The starting design is a helical minibinder of 91 residues, set against a DUF4911 domain-containing protein from Thermincola.

Target sequence: MGRRYKGKFCNRIQPDMLGTGEVYYEVRVDTDKINFFTKILEAHERLAFVVQVDPARGTLGMLSTKSQEHELMQVLQSLPLKIEIL

Starting design: HESYLRKYVRGMFLLLLLREAVREGSPEAVRRFRQYMENFYGFSEKLRERMERESEAALKEGSRESVRRTVRRLRRRLEREYRLYRRRKAQ

This is the structural model for those sequences.
């Protein structure tokens, strides 16, 4: 079982914490790219807030809305980074 | 314990909805924000009152710059209150 896979987020955001039009994404990037990725999202703060970061595994949790979701995905696709949506 | 993470998440969505209300400028976007605010409890009454007061001021001004400053300030306060709660619980 993937205990180590799940054990680095101190508090897990659960689906029942999300209402209509609220979305949560977890992504993985290479660990040496996590600062760059975070800076890009800070520049696009209106699209998502980074709320959880596990730098050892290169994973981040982001909150967004259904209305911003498409633009957020376009920005992620535009980056010169390998991004895995979990 | 779980309720504090839920309060943090709701606070973050409140701020995302505030930015959407200013950027869209539609009555529907403002209504979504205000309905969300009515159900926001925060970590303290002081935080809730500050969030409401500053958010309404940003809506009245209606500029993207003012809402950006407000969101950053309120987000910092929300994150500080969440961290303080977690620290007290760990003790």
């Amino acid at each position: 079982m993937g205990r180590r896979y799940k054990g680095k987020f101190c508090n897990r955001i659960q689906p029942d914490m999300l209402g209509t039009g609220e979305v949560y994404y977890e992504v993985r990037v290479d660990t040496d790219k996590i600062n760059f990725f975070t800076k890009i999202l800070e520049a696009h703060e209106r699209l998502a807030f980074v709320v959880q970061v596990d730098p050892a595994r290169g994973t981040l949790g982001m909150l967004s809305t259904k209305s911003q979701e498409h633009e957020l995905m376009q920005v992620l696709q535009s980056l010169p980074l390998k991004i895995e949506i979990l | 314990h779980e309720s504090y993470l839920r309060k943090y998440v709701r606070g973050m969505f409140l701020l995302l909805l505030l930015r959407e209300a200013v950027r869209e400028g539609s009555p529907e976007a403002v209504r979504r924000f205000r309905q969300y605010m009515e159900n926001f409890y925060g970590f303290s009454e002081k935080l809730r009152e500050r969030m409401e007061r500053e958010s309404e001021a940003a809506l009245k001004e209606g500029s993207r710059e003012s809402v950006r400053r407000t969101v950053r300030r309120l987000r910092r306060r929300l994150e500080r209150e969440y961290r303080l709660y977690r620290r007290r619980k760990a003790q």

The binder's first helix makes most of the contacts. Its early turns meet the target's Ile13, Asp16 and Met17, its middle covers strand residues including Phe49, Val51 and Leu63, and its far end reaches Glu45, Arg46 and Ser67. The second helix touches target Glu22, and the fourth meets target Glu45 and Phe49. All structures and binding effects here are computed, not measured. Every edit is to the binder, and each variant is built on and compared with the best design so far.

Q: Would Phe13Asn with Arg72Lys be a step backward for this binder?

A: Yes, predicted binding worsens. Phe13, in the first helix, lies against target Leu18, Glu22, Leu63 and Thr65. The smaller, polar Asn hydrogen-bonds to target Glu22 and the Met17 backbone but gives up the other three contacts. In the fourth helix, Lys72 loses the salt bridge Arg made with target Glu45. Lost nonpolar packing is a plausible cause, though this pair cannot separate the edits. Neither is kept.

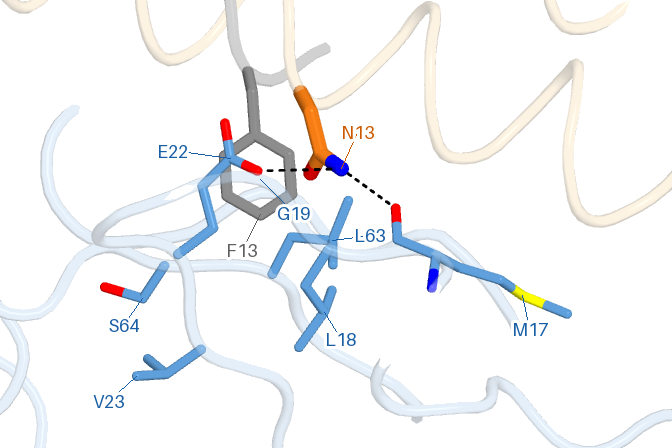
Phe13Asn, with the old side chain gray, the new one orange and target residues, including Met17, Leu18, Glu22 and Leu63, blue. These views use one predicted model apiece and draw its polar contacts as dashes; the text goes by what most predictions agree on, which may be fewer bonds.

Q: Is predicted binding impaired by Glu2Leu?

A: No, it's preserved. Glu2, at the start of the first helix, rests on target Met17, close to the like charge of target Asp16. Leu removes that charge and touches target Asn11 instead. With no clear gain from the exchange, Glu stays.

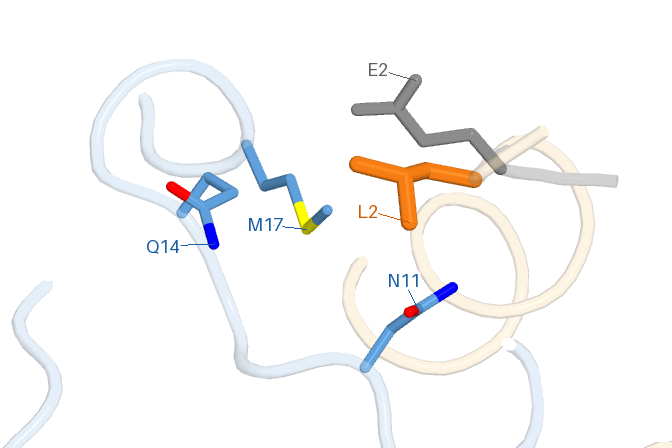
Glu2Leu beside target Asn11, Gln14 and Met17.

Q: Before Val9Leu and Tyr36Lys go on the order sheet, are they expected to hurt binding?

A: No, together they help in the model. Of the target's residues, Val9 in the first helix touches only Ile13, while the longer Leu also reaches Met17 and Leu63. In the second helix, Tyr36's hydrogen bond and packing with target Glu22 give way to a salt bridge from Lys. Fuller hydrophobic packing and charge pairing could each contribute. Both edits are carried forward in the new best design so far.

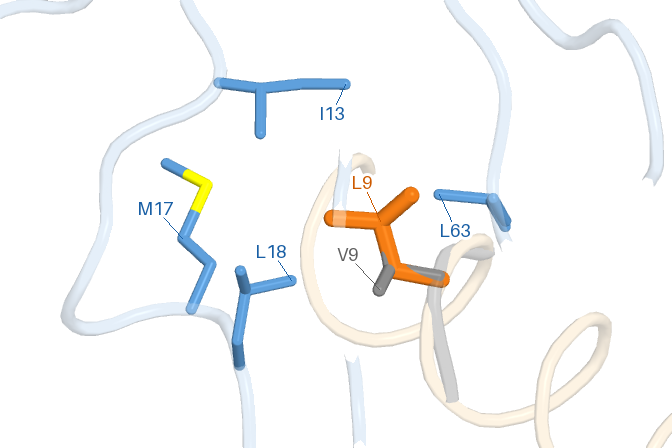
Val9Leu among target Ile13, Met17, Leu18 and Leu63.

Q: Would Leu9Val with Glu20Thr set the binder back?

A: Yes, modelled binding worsens. Val9 again touches only target Ile13. Farther along the first helix, Glu20 hydrogen-bonds to target Thr65 and Ser67, whereas the shorter Thr makes neither bond and only grazes target Gln68. Both edits sacrifice reach, so either could be responsible, and both are dropped.

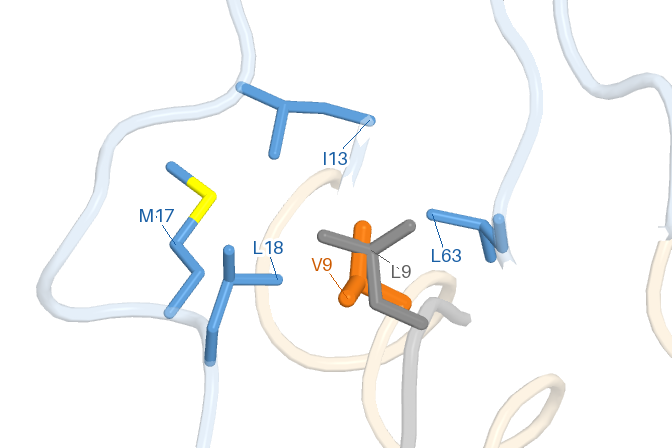
Leu9Val near target Ile13, Met17 and Leu63.

Q: Is computed binding impaired by Phe13Trp with Tyr82Gln?

A: Yes, severely. Trp13 meets the same target residues as Phe does: Leu18, Glu22 and Leu63. Tyr82, in the fourth helix, only brushes target Asn11, and Gln has no lasting contact. Binder Leu5 loses target Ile13, while binder Leu9 gains target Val51. These small changes do not explain so large a loss. The bigger ring may fit poorly, but Tyr82Gln cannot be ruled out, and neither edit stays.

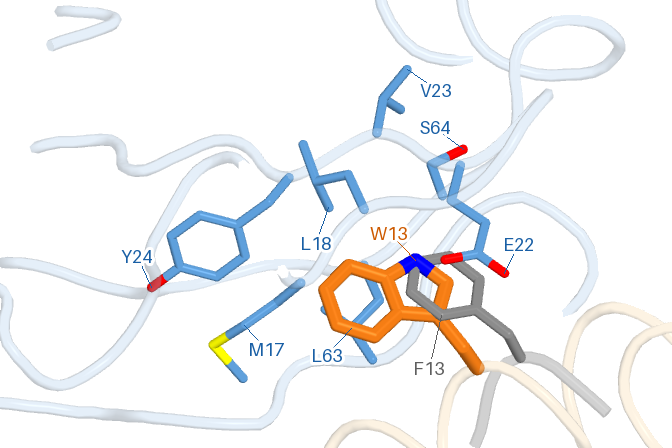
Phe13Trp with target Leu18, Glu22, Tyr24 and Leu63.

Q: If Arg72Tyr were ordered, should we expect it to hurt binding?

A: No, it's essentially neutral in the model. Uncharged Tyr gives up the salt bridge to target Glu45 and finds no stable replacement. Binder Arg19 also loses a hydrogen bond to that residue's backbone. The Arg72 bridge thus seems dispensable, perhaps because other binder arginines also pair with Glu45. The edit is not adopted.

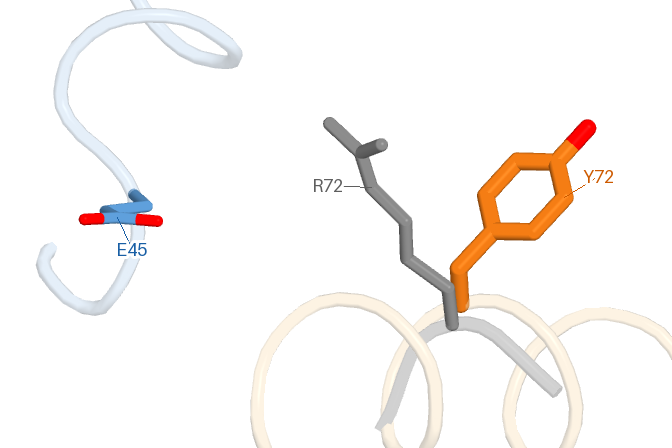
Arg72Tyr opposite target Glu45.

Q: Would Arg6Trp be a step backward?

A: Yes, a large one by prediction. Arg6, early in the first helix, forms a salt bridge with target Asp16, hydrogen-bonds to its backbone and leans on target Met17. Trp retains only the Met17 contact. Since this edit stands alone, it suggests that a bulky ring cannot replace the positive charge and hydrogen bonding at Asp16. Arg remains.

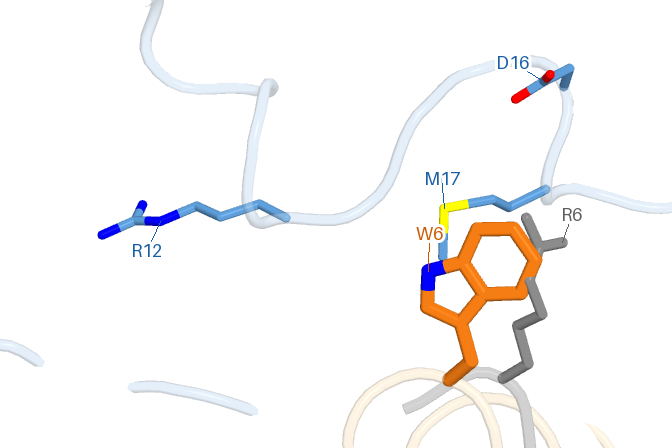
Arg6Trp next to target Arg12, Asp16 and Met17.

Q: Is modelled binding impaired by Arg6Ser with Met12Gln?

A: Yes, impaired. The short Ser6 loses target Asp16 and just skims target Gln14 and Met17. Met12, in the middle of the first helix, covers target Phe49, Val51 and Leu63, but polar Gln keeps only Val51. The binder shifts: its Leu5 and Leu9 leave target Met17, and its Arg10 takes up a salt bridge with target Asp16. That substitute may soften the loss, which cannot be assigned to one edit. Both are discarded.

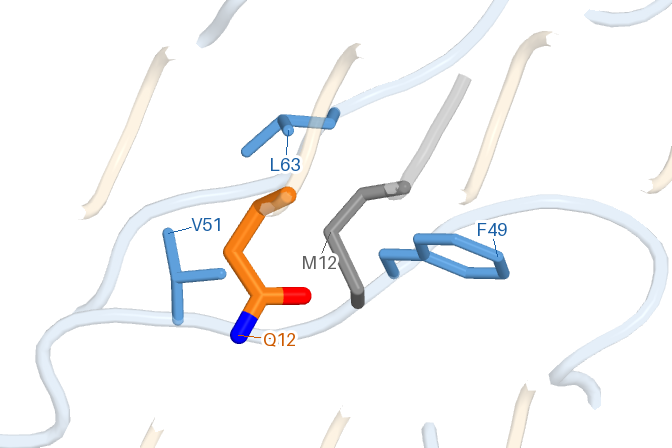
Met12Gln over target Phe49, Val51 and Leu63.

Q: Before Leu16Gln is ordered, does the model say it hurts binding?

A: No, it makes little difference. Leu16, in the first helix, sits on target Phe49, Leu63, Ser64 and Thr65. Gln keeps Phe49 and Thr65 and adds a hydrogen bond to the backbone of target Arg46. Binder Arg10 and Arg19 gain polar contacts too, which may offset the lost packing. Leu is retained.

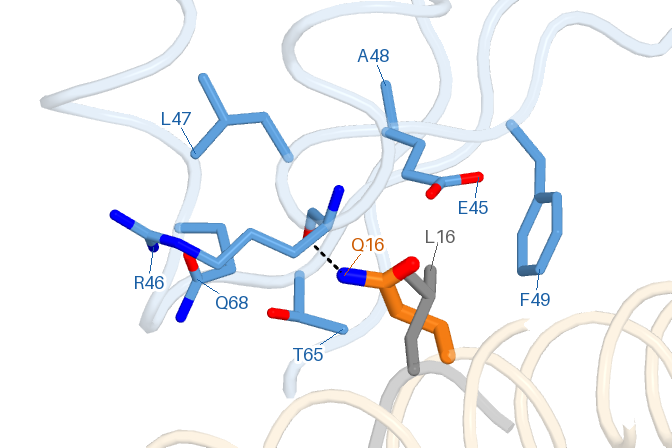
Leu16Gln among target Arg46, Ala48, Phe49 and Thr65.

Q: Would Glu20Leu with Arg86Ser be a step backward?

A: Yes, predicted binding worsens sharply. Leu20 still rests against target Thr65 and Gln68 but cannot hydrogen-bond to Thr65 and Ser67. Arg86, in the fourth helix, has only a glancing contact with target Asn11, which Ser loses. The missing hydrogen bonds are the likelier cause, since the variant with Thr20 also lacks them and also suffers, though neither variant isolates that position. These edits are left behind.

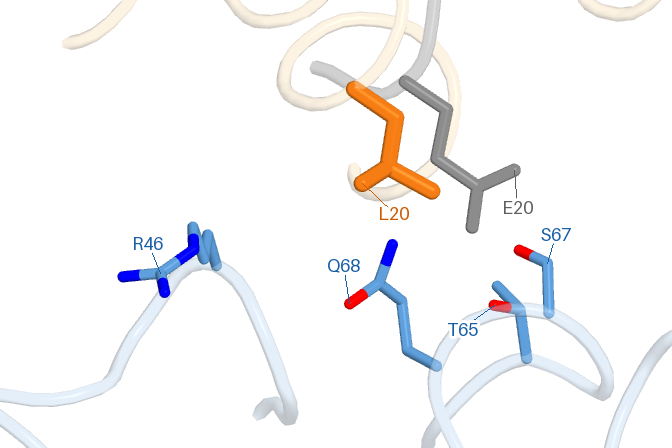
Glu20Leu facing target Thr65, Ser67 and Gln68.

Q: Is predicted binding impaired by Val71Ile?

A: No, it's preserved. From the fourth helix, both Val and Ile touch target Phe49. The extra carbon reaches no new partner, and either branched hydrophobic side chain seems to suit the ring. Val stays.

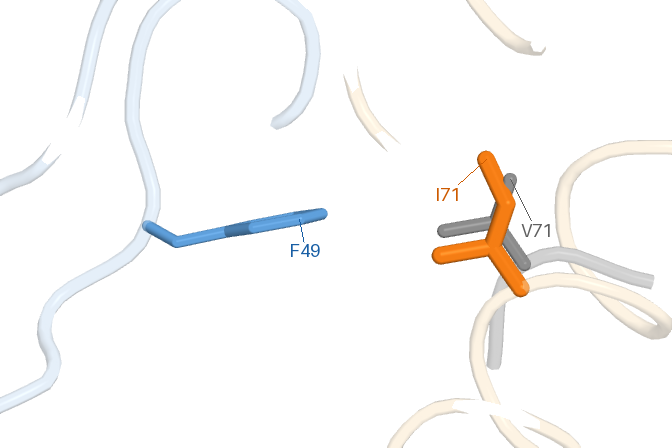
Val71Ile against target Phe49.

Q: Before Lys36Arg joins the order, is it expected to hurt binding?

A: No, it computes as essentially neutral. Arg keeps the salt bridge to target Glu22 and adds a hydrogen bond to the target's Met17 backbone. Meanwhile, binder Arg6 loses its backbone bond to target Asp16, and binder Leu15 leaves target Phe49. Gains and losses may cancel, and Lys is kept.

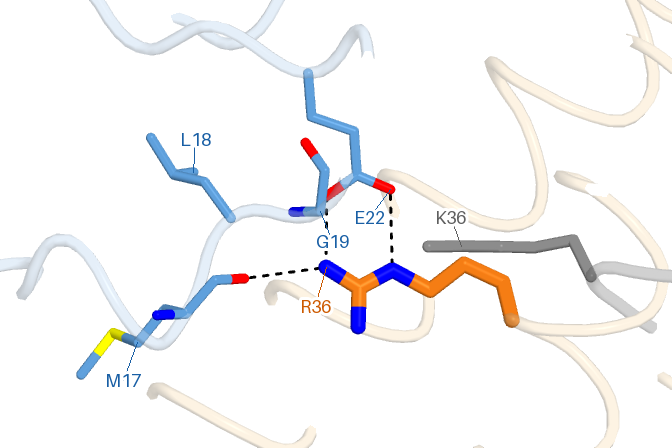
Lys36Arg near target Met17 and Glu22.

Q: Would Arg19Lys with Lys36Ile move the design backward?

A: Yes, modelled binding worsens. Arg19, late in the first helix, forms a salt bridge and a backbone hydrogen bond with target Glu45 and lies along Glu45, Arg46 and Phe49. Lys holds only the bridge and the Arg46 contact. Nonpolar Ile36 loses target Glu22, although binder Arg10 pairs with it instead. Binder Leu9 and Met12 also leave target Leu63. Any of these losses could matter, and neither edit is taken up.

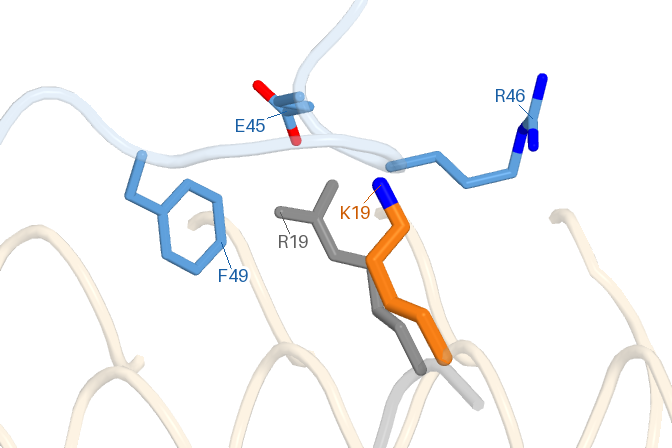
Arg19Lys beside target Glu45, Arg46 and Phe49.

Q: Is computed binding impaired by Leu9His?

A: Yes, heavily. Leu9 nestles among target Ile13, Met17 and Leu63. With His, the model cannot place the binder reliably, so its new contacts are unknown. A rigid, polar ring probably suits this hydrophobic patch poorly. Leu remains.

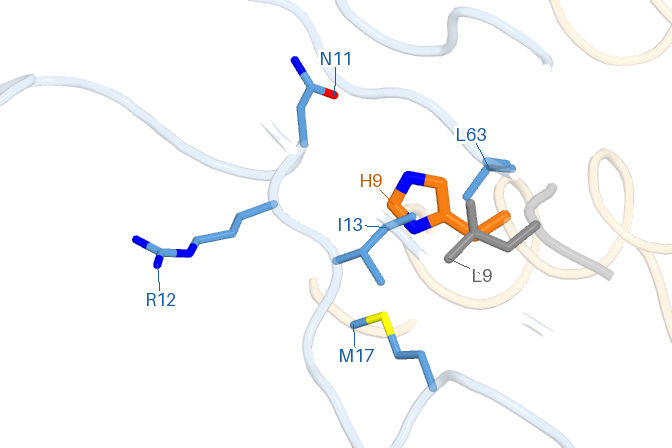
Leu9His with target Ile13, Met17 and Leu63.

Q: Before Arg19Gln goes on the order sheet, is it predicted to hurt binding?

A: No, it actually helps in the model. Gln gives up the salt bridge to target Glu45 and the packing on Glu45 and Phe49, but keeps the hydrogen bond to the Glu45 backbone and the contact with target Arg46. Fewer contacts do not by themselves explain a gain. Possibly a neutral side chain is more comfortable beside the positive Arg46 than Arg or Lys is. This variant becomes the best design so far.

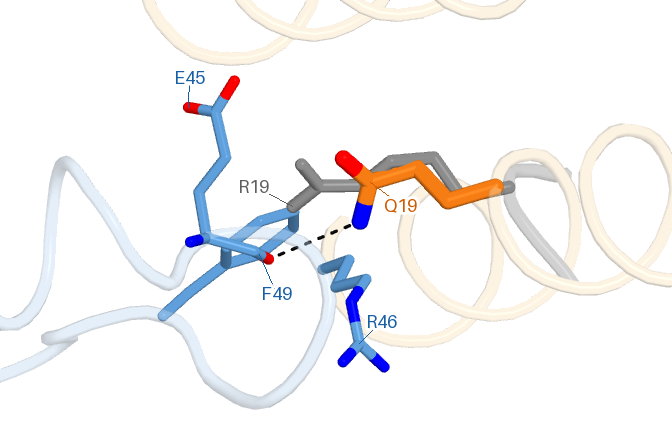
Arg19Gln alongside target Glu45, Arg46 and Phe49.

Q: Would Phe13Asn on its own be a step backward?

A: Yes, predicted binding worsens greatly. In this design, Phe13 covers target Gly21, Glu22 and Thr65. Asn hydrogen-bonds to and touches Glu22 but leaves the other two. With no second edit involved, the loss belongs to this position, and it suggests that a hydrogen bond cannot make up for the ring's broad contact. Phe stays.

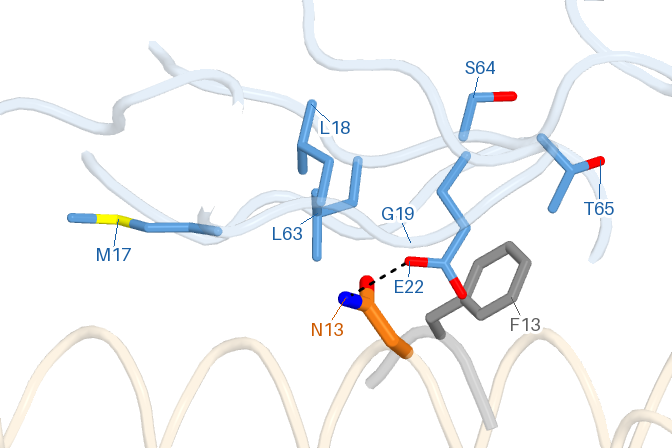
Phe13Asn near target Leu18, Glu22, Leu63 and Thr65.

The best design overall carries Val9Leu, Arg19Gln and Tyr36Lys. It is predicted to bind far better than the start, with a confidently modelled interface.

Final design: HESYLRKYLRGMFLLLLLQEAVREGSPEAVRRFRQKMENFYGFSEKLRERMERESEAALKEGSRESVRRTVRRLRRRLEREYRLYRRRKAQ

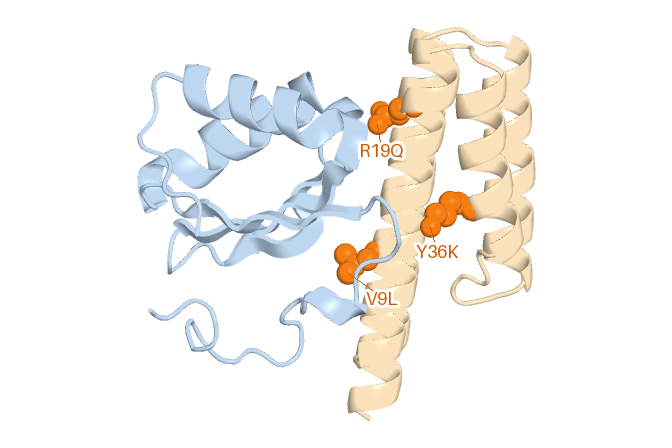
The whole final complex, with the target pale blue, the binder pale orange and side chains that differ from the start as orange spheres.

The predictions favor a first helix with a hydrophobic face and polar anchors at both ends. At binder positions 9 and 13, they favor Leu toward target Ile13 and Phe beside target Glu22 and Thr65. Binder Met12, Leu15, Leu16 and Val71 gather around target Phe49, with Gln tolerated at 16 and Ile at 71. The preferred anchors are Arg6 for target Asp16, neutral Gln19 for the target's Glu45 backbone and, on evidence from paired edits, Glu20 for target Thr65 and Ser67.

Binder positions 2 and 72 appear forgiving. Lys and Arg serve about equally at 36, although Lys36 has no steady target contact in the final model. The predictions argue against Trp at 6, His at 9 and Asn at 13. Less certainly, since each came with another edit, they disfavor Ser at 6, Gln at 12, Trp at 13, Lys at 19, Ile at 36, and side chains at 20 that give up its hydrogen bonds.